The target was a Zf-HC2 domain-containing protein from Saccharopolyspora, possibly just one domain of the full protein. The site took in one face of a helix, the extended C-terminal tail that follows it, the N-terminus, and a neighbouring patch of loops and short strands.

Target sequence: MYPFHWVPANGRRHASLDKRPWGNAYPSGMVVNTLCSQEVVADATREAWLWTTCDDCNAEARRVAEAVQGAPRLSV

The starting binder was a nanobody: QVQLVESGGGLVQPGGSLRLSCAASGRTFGSFAMNWVRQPPGKGLEWVSGISGNGRTTTYADSVEGRFTIIRDNDKKMVYLQMTSLKTEDTAVYYCAKGFIWRGYVYLIYEGQGTQVTVSS

Predicted complex (target, then binder):
């Protein structure tokens, strides 16, 4: 389980650390901050899920995954 | 690769003020959620403050709330920590960091080399 979730927007599938409102998906029309440092509007249509993956989001998602596989730095 | 460079640390008396700066460089052009963390002498890292990518949400550790202010300037790729009413307990190396909170823990992805803040009479 990873802290990021995928979100289609603007012709690509992006990744985000933003919380999903109901734990399942980012609903269409929701403003989402992506790991590639964009503010995008989610497109939850079936067609949008067929878009290619954003390379920058994929790279940052790997870094997030690596961080959680290591030891956490702090407890909150 | 992303680099973060902190500056603005120094020696200050209790009750004084300092402003820390963090310059981001590399391929990053947008705004990330950014954090300040600190390491007091002989102690582990302590999270201080965070600011969302668009700057609209700020969060603070209880120990600094009301005294410290986190600010970002996305056009200049800068993050700042305005510190006031400084106490000797605030003595630490301060790091600017890209990271996130998950399941009650802080994970750091990128951090700088730090800037020393010393609060002493």
């Amino acid at each position: 389980m990873y802290p990021f979730h995928w979100v289609p927007a603007n012709g690509r599938r992006h990744a985000s650390l933003d919380k999903r409102p109901w734990g399942n998906a980012y609903p269409s029309g929701m403003v989402v901050n992506t790991l590639c440092s964009q503010e995008v509007v989610a497109d939850a249509t079936r067609e949008a899920w067929l878009w290619t993956t954003c390379d920058d989001c994929n790279a940052e998602a790997r870094r997030v995954a690596e961080a959680v596989q290591g030891a956490p730095r702090l407890s909150v | 690769q992303v680099q973060l460079v902190e500056s603005g640390g120094g020696l200050v008396q209790p009750g004084g003020s300092l402003r820390l700066s963090c310059a981001a460089s590399g391929r990053t052009f947008g705004s990330f959620a950014m954090n300040w963390v600190r390491q007091p002498p002989g102690k582990g890292l302590e999270w201080v403050s965070g600011i969302s990518g668009n700057g609209r949400t700020t969060t603070y550790a209880d120990s600094v709330e009301g005294r410290f202010t986190i600010i970002r300037d996305n056009d200049k790729k800068m993050v700042y920590l305005q510190m006031t009413s400084l106490k000797t307990e605030d003595t630490a190396v301060y790091y600017c960091a890209k990271g996130f909170i998950w399941r009650g823990y802080v994970y750091l992805i990128y951090e700088g080399q730090g800037t020393q803040v010393t609060v002493s009479s």

All the structures and effects on binding described here were predicted by computer, and none was measured in a laboratory. Numbering is sequential along each chain rather than by an antibody scheme, and residues belong to the binder unless marked as the target's. Each step was made on, and compared with, the best design so far, which I call the template.

The first step tried G30T/S31K/F100L/L108I, and predicted binding dropped. F100, in CDR3, had rested on a hydrophobic patch formed by target P3, L17, V64, A67 and V68, of which the smaller leucine reached only P3 and V64. I108 kept the contact with target R73, while positions 30 and 31 made little contact before or after. Poorer coverage of the patch was the likeliest cost, though it was not tested alone.

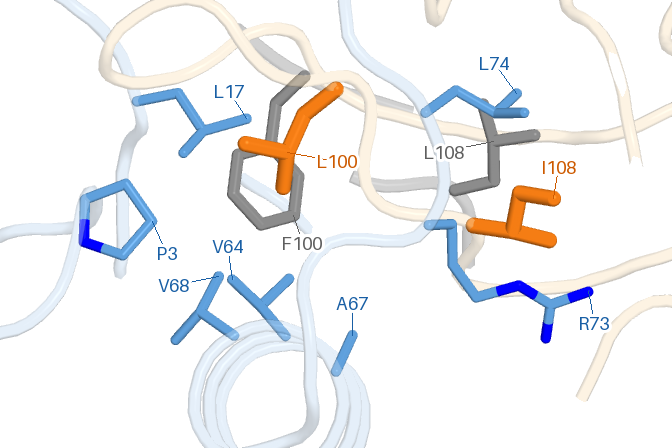
F100L and L108I near target P3, L17, V64, V68 and R73, with old side chains gray, new ones orange and target residues blue. Each close-up shows one of several predicted models, with close polar atoms joined by dashes; the discussion ignores those that don't recur across predictions.

With F100Y/L108N, modelled binding suffered badly. The binder could no longer be placed reliably, so there were no new contacts to read. Both changes added polar groups at packing positions, and burying a tyrosine hydroxyl in the hydrophobic patch may have been expensive.

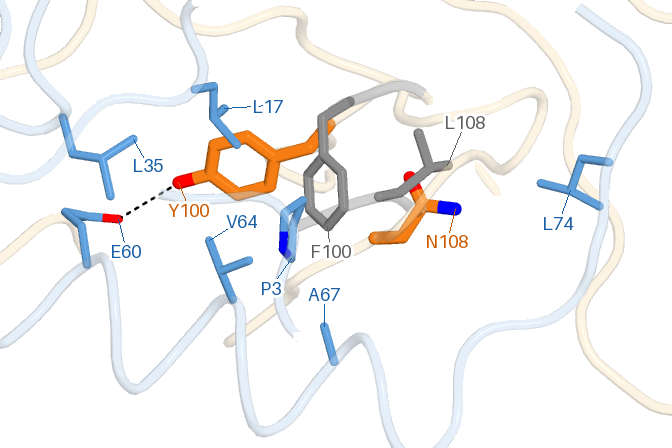
F100Y and L108N, with target P3, L17, V64, A67 and L74.

The binder with F29S/S31G/A33G/R56F was a stronger predicted hit than the template and replaced it. In CDR1, S29 made a backbone hydrogen bond to target S37, where phenylalanine had made no lasting contact. G31 only grazed the target, and positions 33 and 56 stayed clear of it. F32 gained packing on target E60 and V64, although K98 lost its salt bridge to that glutamate. The smaller residues may have let CDR1 settle differently.

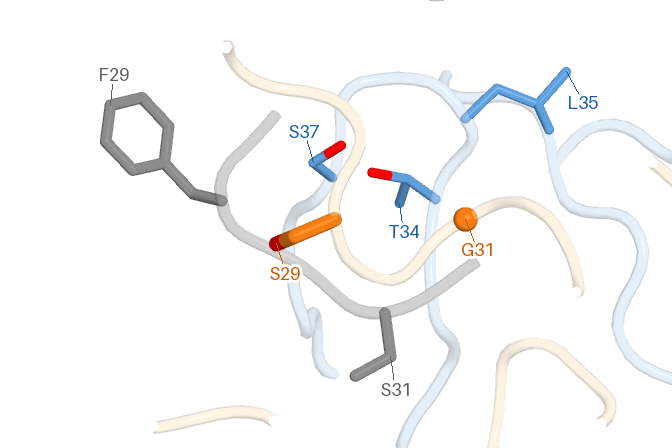
S31G and F29S beside target T34, L35 and S37, with the old binder laid onto the new pose.

When it came to I101F, computed binding stayed about where it was, and the template kept isoleucine. Both side chains lay against target V76, the end of the tail. V106 also gained contact there, but the larger ring brought no evident benefit.

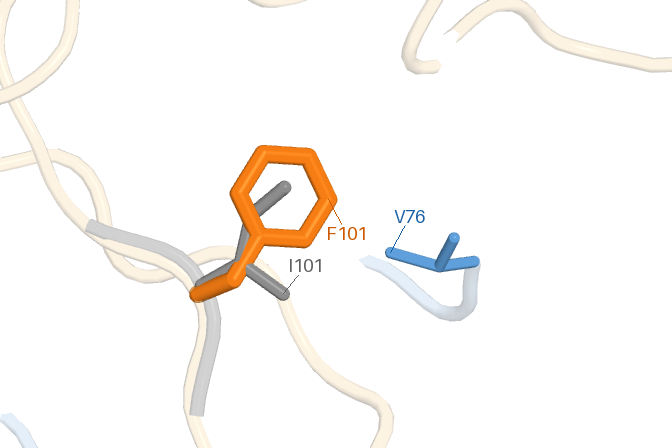
I101F next to target V76.

The model estimated that Y105A/Y110W diminished binding. Alanine gave up the packing of Y105 on target S75. Tryptophan, lacking the tyrosine hydroxyl, lost the hydrogen bonds of Y110 to target E60 and R63 on the helix. Either change could have been responsible, and the return of the K98 salt bridge did not compensate.

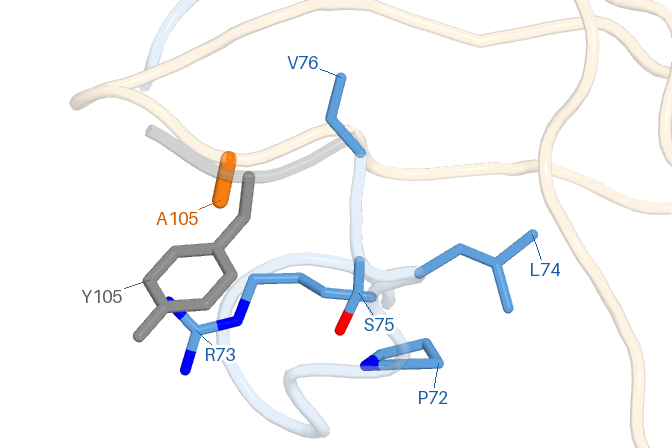
Y105A beside the target tail, P72 to V76.

The G31Y mutant showed enhanced binding in the prediction and became the template. Where glycine had merely brushed the surface, tyrosine packed against target L17, N33, T34 and L35 and hydrogen-bonded to target D18 and the backbone of L17 and D18. Positions 30 and 31 also made backbone hydrogen bonds to target S37. A ring with a polar tip seemed well suited to this partly greasy, partly polar surface.

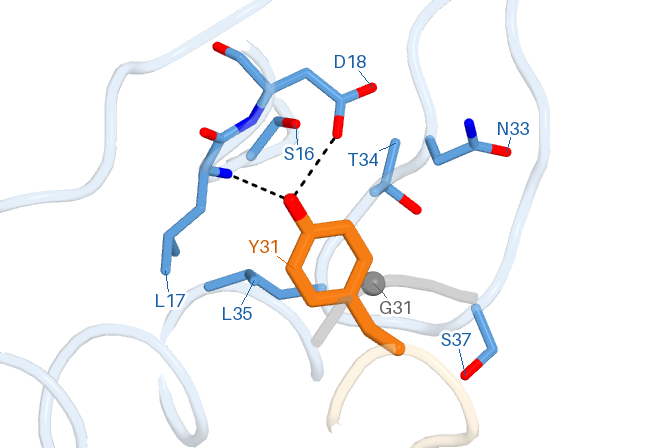
G31Y among target L17, D18, N33, T34, L35 and S37.

Next came G33P/G53Q/Y105E; predicted binding rose, and all three changes were carried forward. Neither glycine had held a contact, whereas P33 lay against target L17, and Q53, in CDR2, reached target N33 and hydrogen-bonded to target D18. E105 kept the tyrosine's contact with target P72 and turned packing on target S75 into a hydrogen bond. R27 and T28 also settled onto target D56, and T28 onto target C36, while Y31 let go of target L17. The gain could not be assigned to any one change.

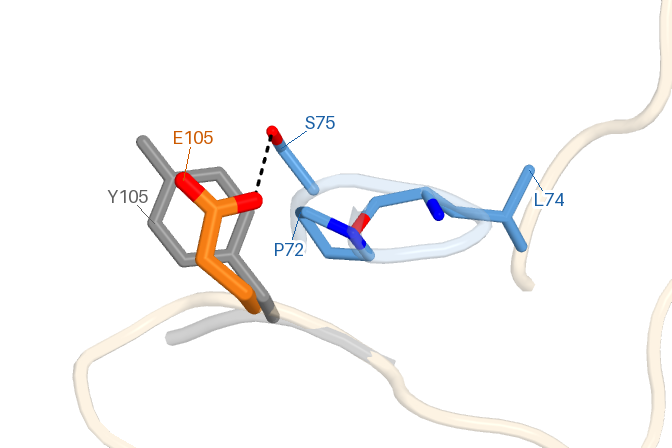
Y105E with target P72, L74 and S75.

With F32S/V106A, computed binding suffered. F32 had bridged target L17, L35 and V64, and the small, polar serine held none of them; neighbouring P33 lost its contact too. A106 still touched target L74 and kept the backbone pairing with target R73, though not with L74. Removing the ring from a hydrophobic cluster looked like the larger loss.

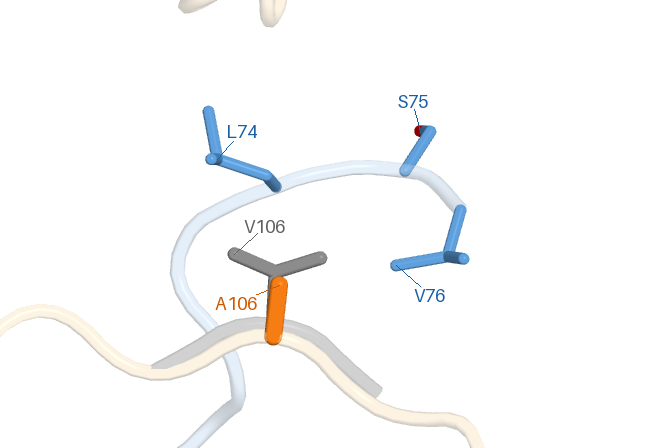
V106A alongside target L74, S75 and V76.

The binder with Q53R/Y107N was a far weaker predicted hit than the template. Arginine stayed on target N33 but lost the hydrogen bond to target D18, despite its complementary charge. Y107 had covered target A67, V68 and P72, where the helix runs into the tail, and asparagine left these for a hydrogen bond and packing with target R73. That polar contact was probably a poor exchange for the nonpolar surface uncovered.

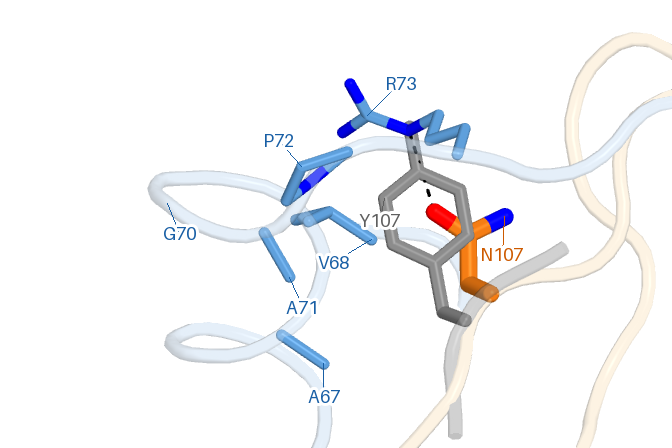
Y107N near target A67, V68, P72 and R73.

As for V106A/Y110N, modelled binding stayed roughly level, and the template was retained. A106 lost its packing but kept a backbone hydrogen bond with target L74, a kind of bond that needs no particular side chain. N110 lost the tyrosine's hydrogen bond to target R63. Neither original side chain seemed essential, which pointed back to F32S as the main cost in F32S/V106A.

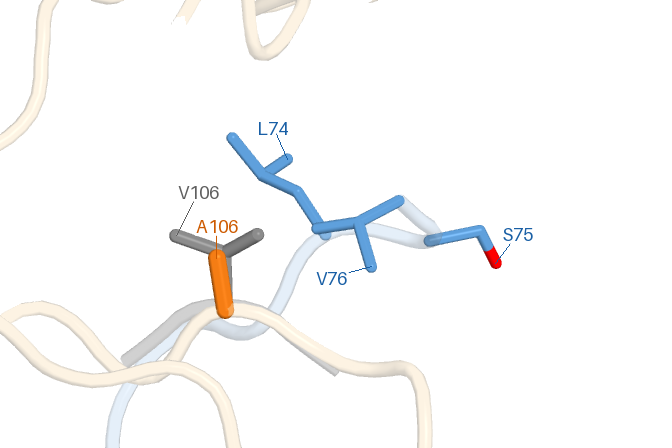
V106A against target L74, S75 and V76.

The model estimated that S29L/F32L/Q53A/R103E sharply diminished binding. L32 only skimmed target L35 and S37 instead of filling the phenylalanine's cluster, and A53 reached neither target D18 nor N33. L29 lost a faint contact with target S37, and position 103 was off the interface either way. R27 and T28 also lost packing around target D56, so the damage seemed spread over CDR1 and CDR2.

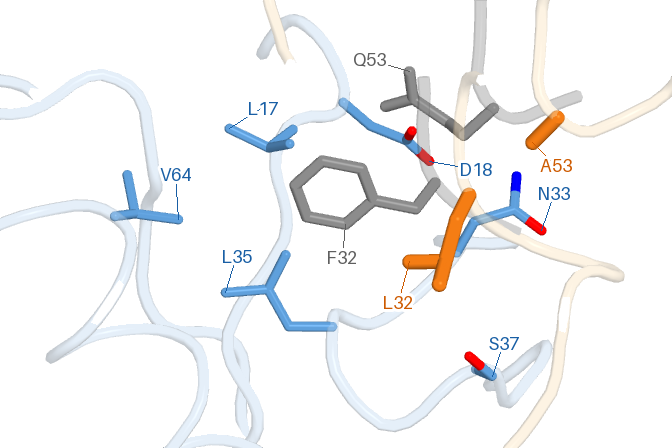
F32L and Q53A with target L17, D18, N33, L35, S37 and V64.

In the T28Y/N54H/W102V mutant, predicted binding was greatly reduced. Y28 kept the threonine's packing and moved its hydrogen bond from target E60 to D56, and H54 added hydrogen bonds to target D18 and N33. However, W102 had spanned target M1, Y2, P3 and V68, and valine retained only P3. I would suspect the loss of the broad indole, which linked the target's N-terminus to its helix.

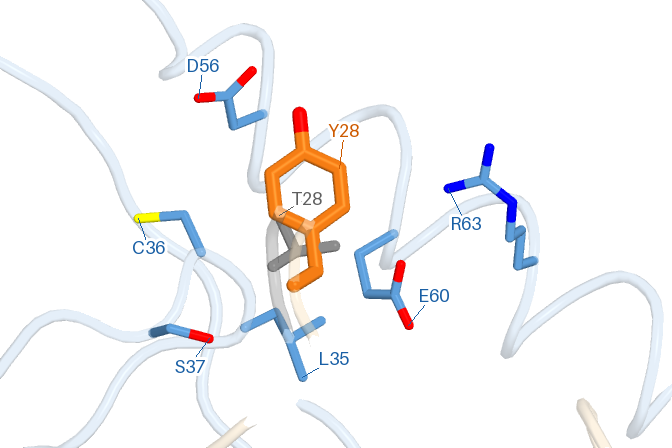
T28Y near target C36, D56 and E60.

The next step tried Y31L/S52D; binding rose in the model, and this became the template. Y31 by then lay on target N33, S37 and E39, and leucine sat on target S37 and Q38 instead. Position 52 made no lasting contact as serine or aspartate, but nearby N54 gained a hydrogen bond to target N33. D52 may have adjusted CDR2, though the contacts did not clearly explain the gain.

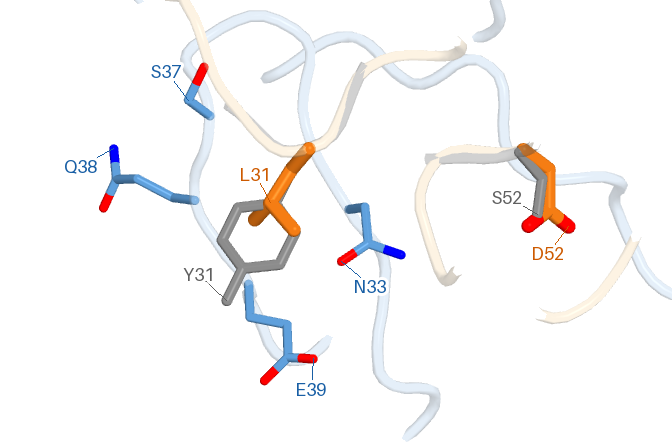
Y31L and S52D with target N33, S37, Q38 and E39.

With S29F/L31N/F56G, expected binding suffered heavily. Asparagine, similar to leucine in size but polar, exchanged the packing on target S37 and Q38 for glancing contacts. F29 found no partner, and position 56 had none before or after. R27 and T28 again lost packing around target D56, suggesting that CDR1 had been unseated.

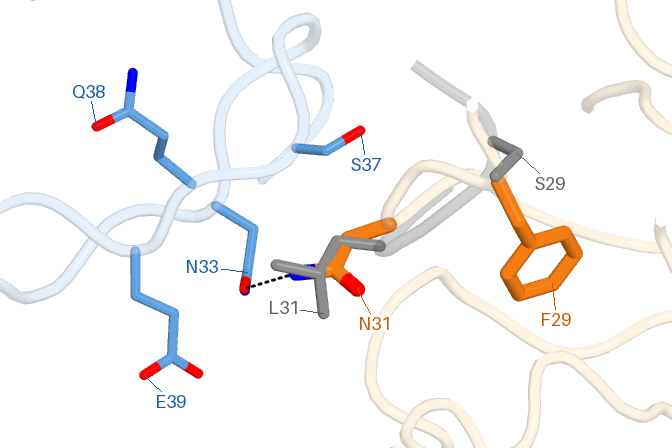
L31N and S29F near target N33, S37, Q38 and E39.

The binder with L31G/Q53G/E105Y, three returns to earlier residues, was predicted to be much weaker than the template. The glycines gave up the packing on target S37 and Q38 and the hydrogen bond to target D18, and may also have loosened their loops. Y105 lay along target R73, L74 and S75 without the glutamate's hydrogen bond. T28 also lost contacts with target C36, D56 and E60.

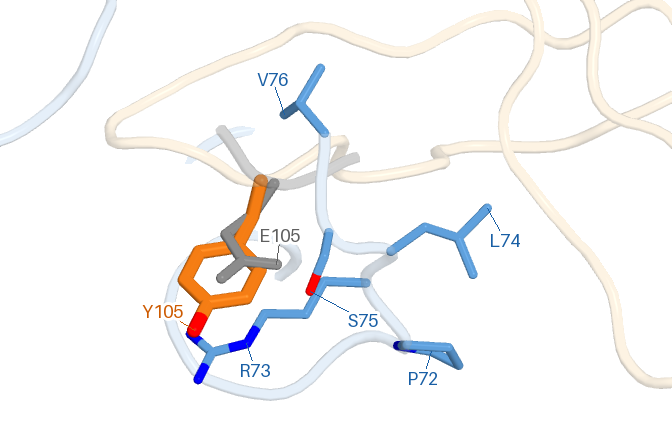
E105Y along target P72 to V76.

When it came to P33A, computed binding got far worse. Alanine lost the proline's contact with target L17, and the effect spread: F32 also left that leucine, and L31 came off target S37 and Q38. Because this change stood alone, the loss could be assigned to position 33. Proline restricts the backbone, so it probably held its neighbours in place as well as supplying a contact.

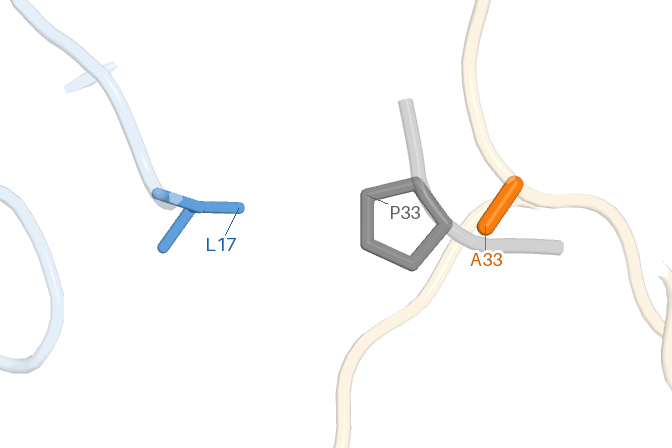
P33A beside target L17.

The model estimated that S29E/E105R/Y110L diminished binding substantially. E29 put a negative charge close to target E60, a likely repulsion, and R27 and T28 lost their packing around target D56. R105 stayed on target P72 but lost the hydrogen bond to target S75. L110 gave up only a marginal contact with target R63.

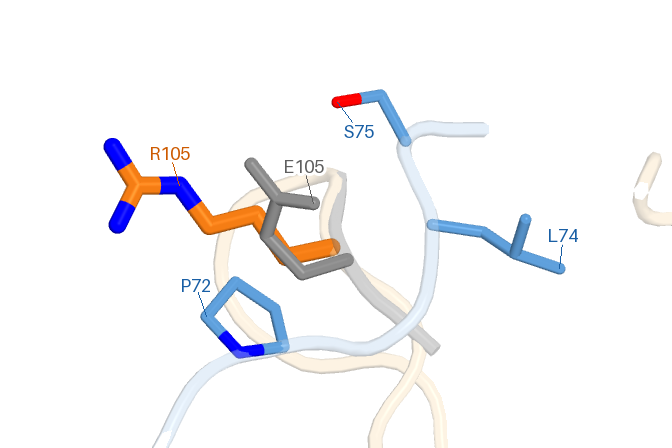
E105R with target P72, L74 and S75.

The best design overall was the template made by Y31L/S52D. It differed from the start by F29S/S31L/A33P/S52D/G53Q/R56F/Y105E and was predicted to bind far better, with a confidently modelled interface.

Final sequence: QVQLVESGGGLVQPGGSLRLSCAASGRTSGLFPMNWVRQPPGKGLEWVSGIDQNGFTTTYADSVEGRFTIIRDNDKKMVYLQMTSLKTEDTAVYYCAKGFIWRGEVYLIYEGQGTQVTVSS

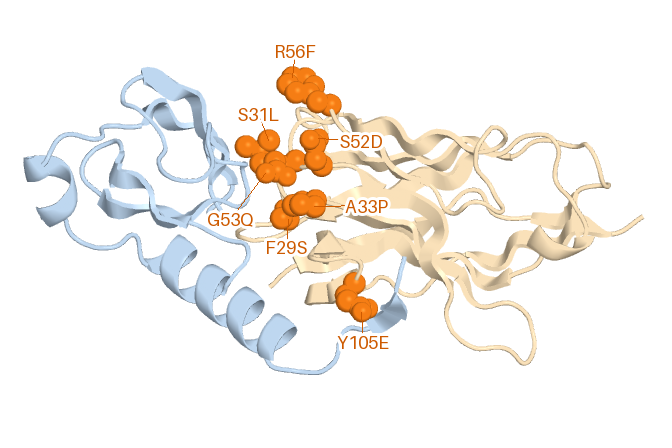
The whole final complex, with the target pale blue, the binder pale orange and the side chains that differ from the start as orange spheres.

Taken together, the predictions favored aromatic side chains over the target's hydrophobic surface: F100 on target P3, V64 and V68, W102 across the N-terminus, Y107 at the end of the helix, and F32 between target L17, L35 and V64. The tail was held by backbone pairing from G104 and V106, with a hydrogen bond from E105 to target S75. Salt bridges from R27, K98 and E111 met target D56, E60 and R73, respectively. On the loop and strand patch, the model preferred proline at 33, a side chain able to pack at 31, such as leucine or tyrosine, and glutamine at 53 to reach target D18.

Positions 101, 106 and 110 tolerated some substitution. The predictions argued against replacing P33 with alanine and, less directly because the changes came in groups, against shrinking the four aromatic anchors or making them more polar. They also favored a small serine at 29 over a bulky or acidic residue, in designs that kept R27 and T28 seated against the acidic stretch of the target's helix.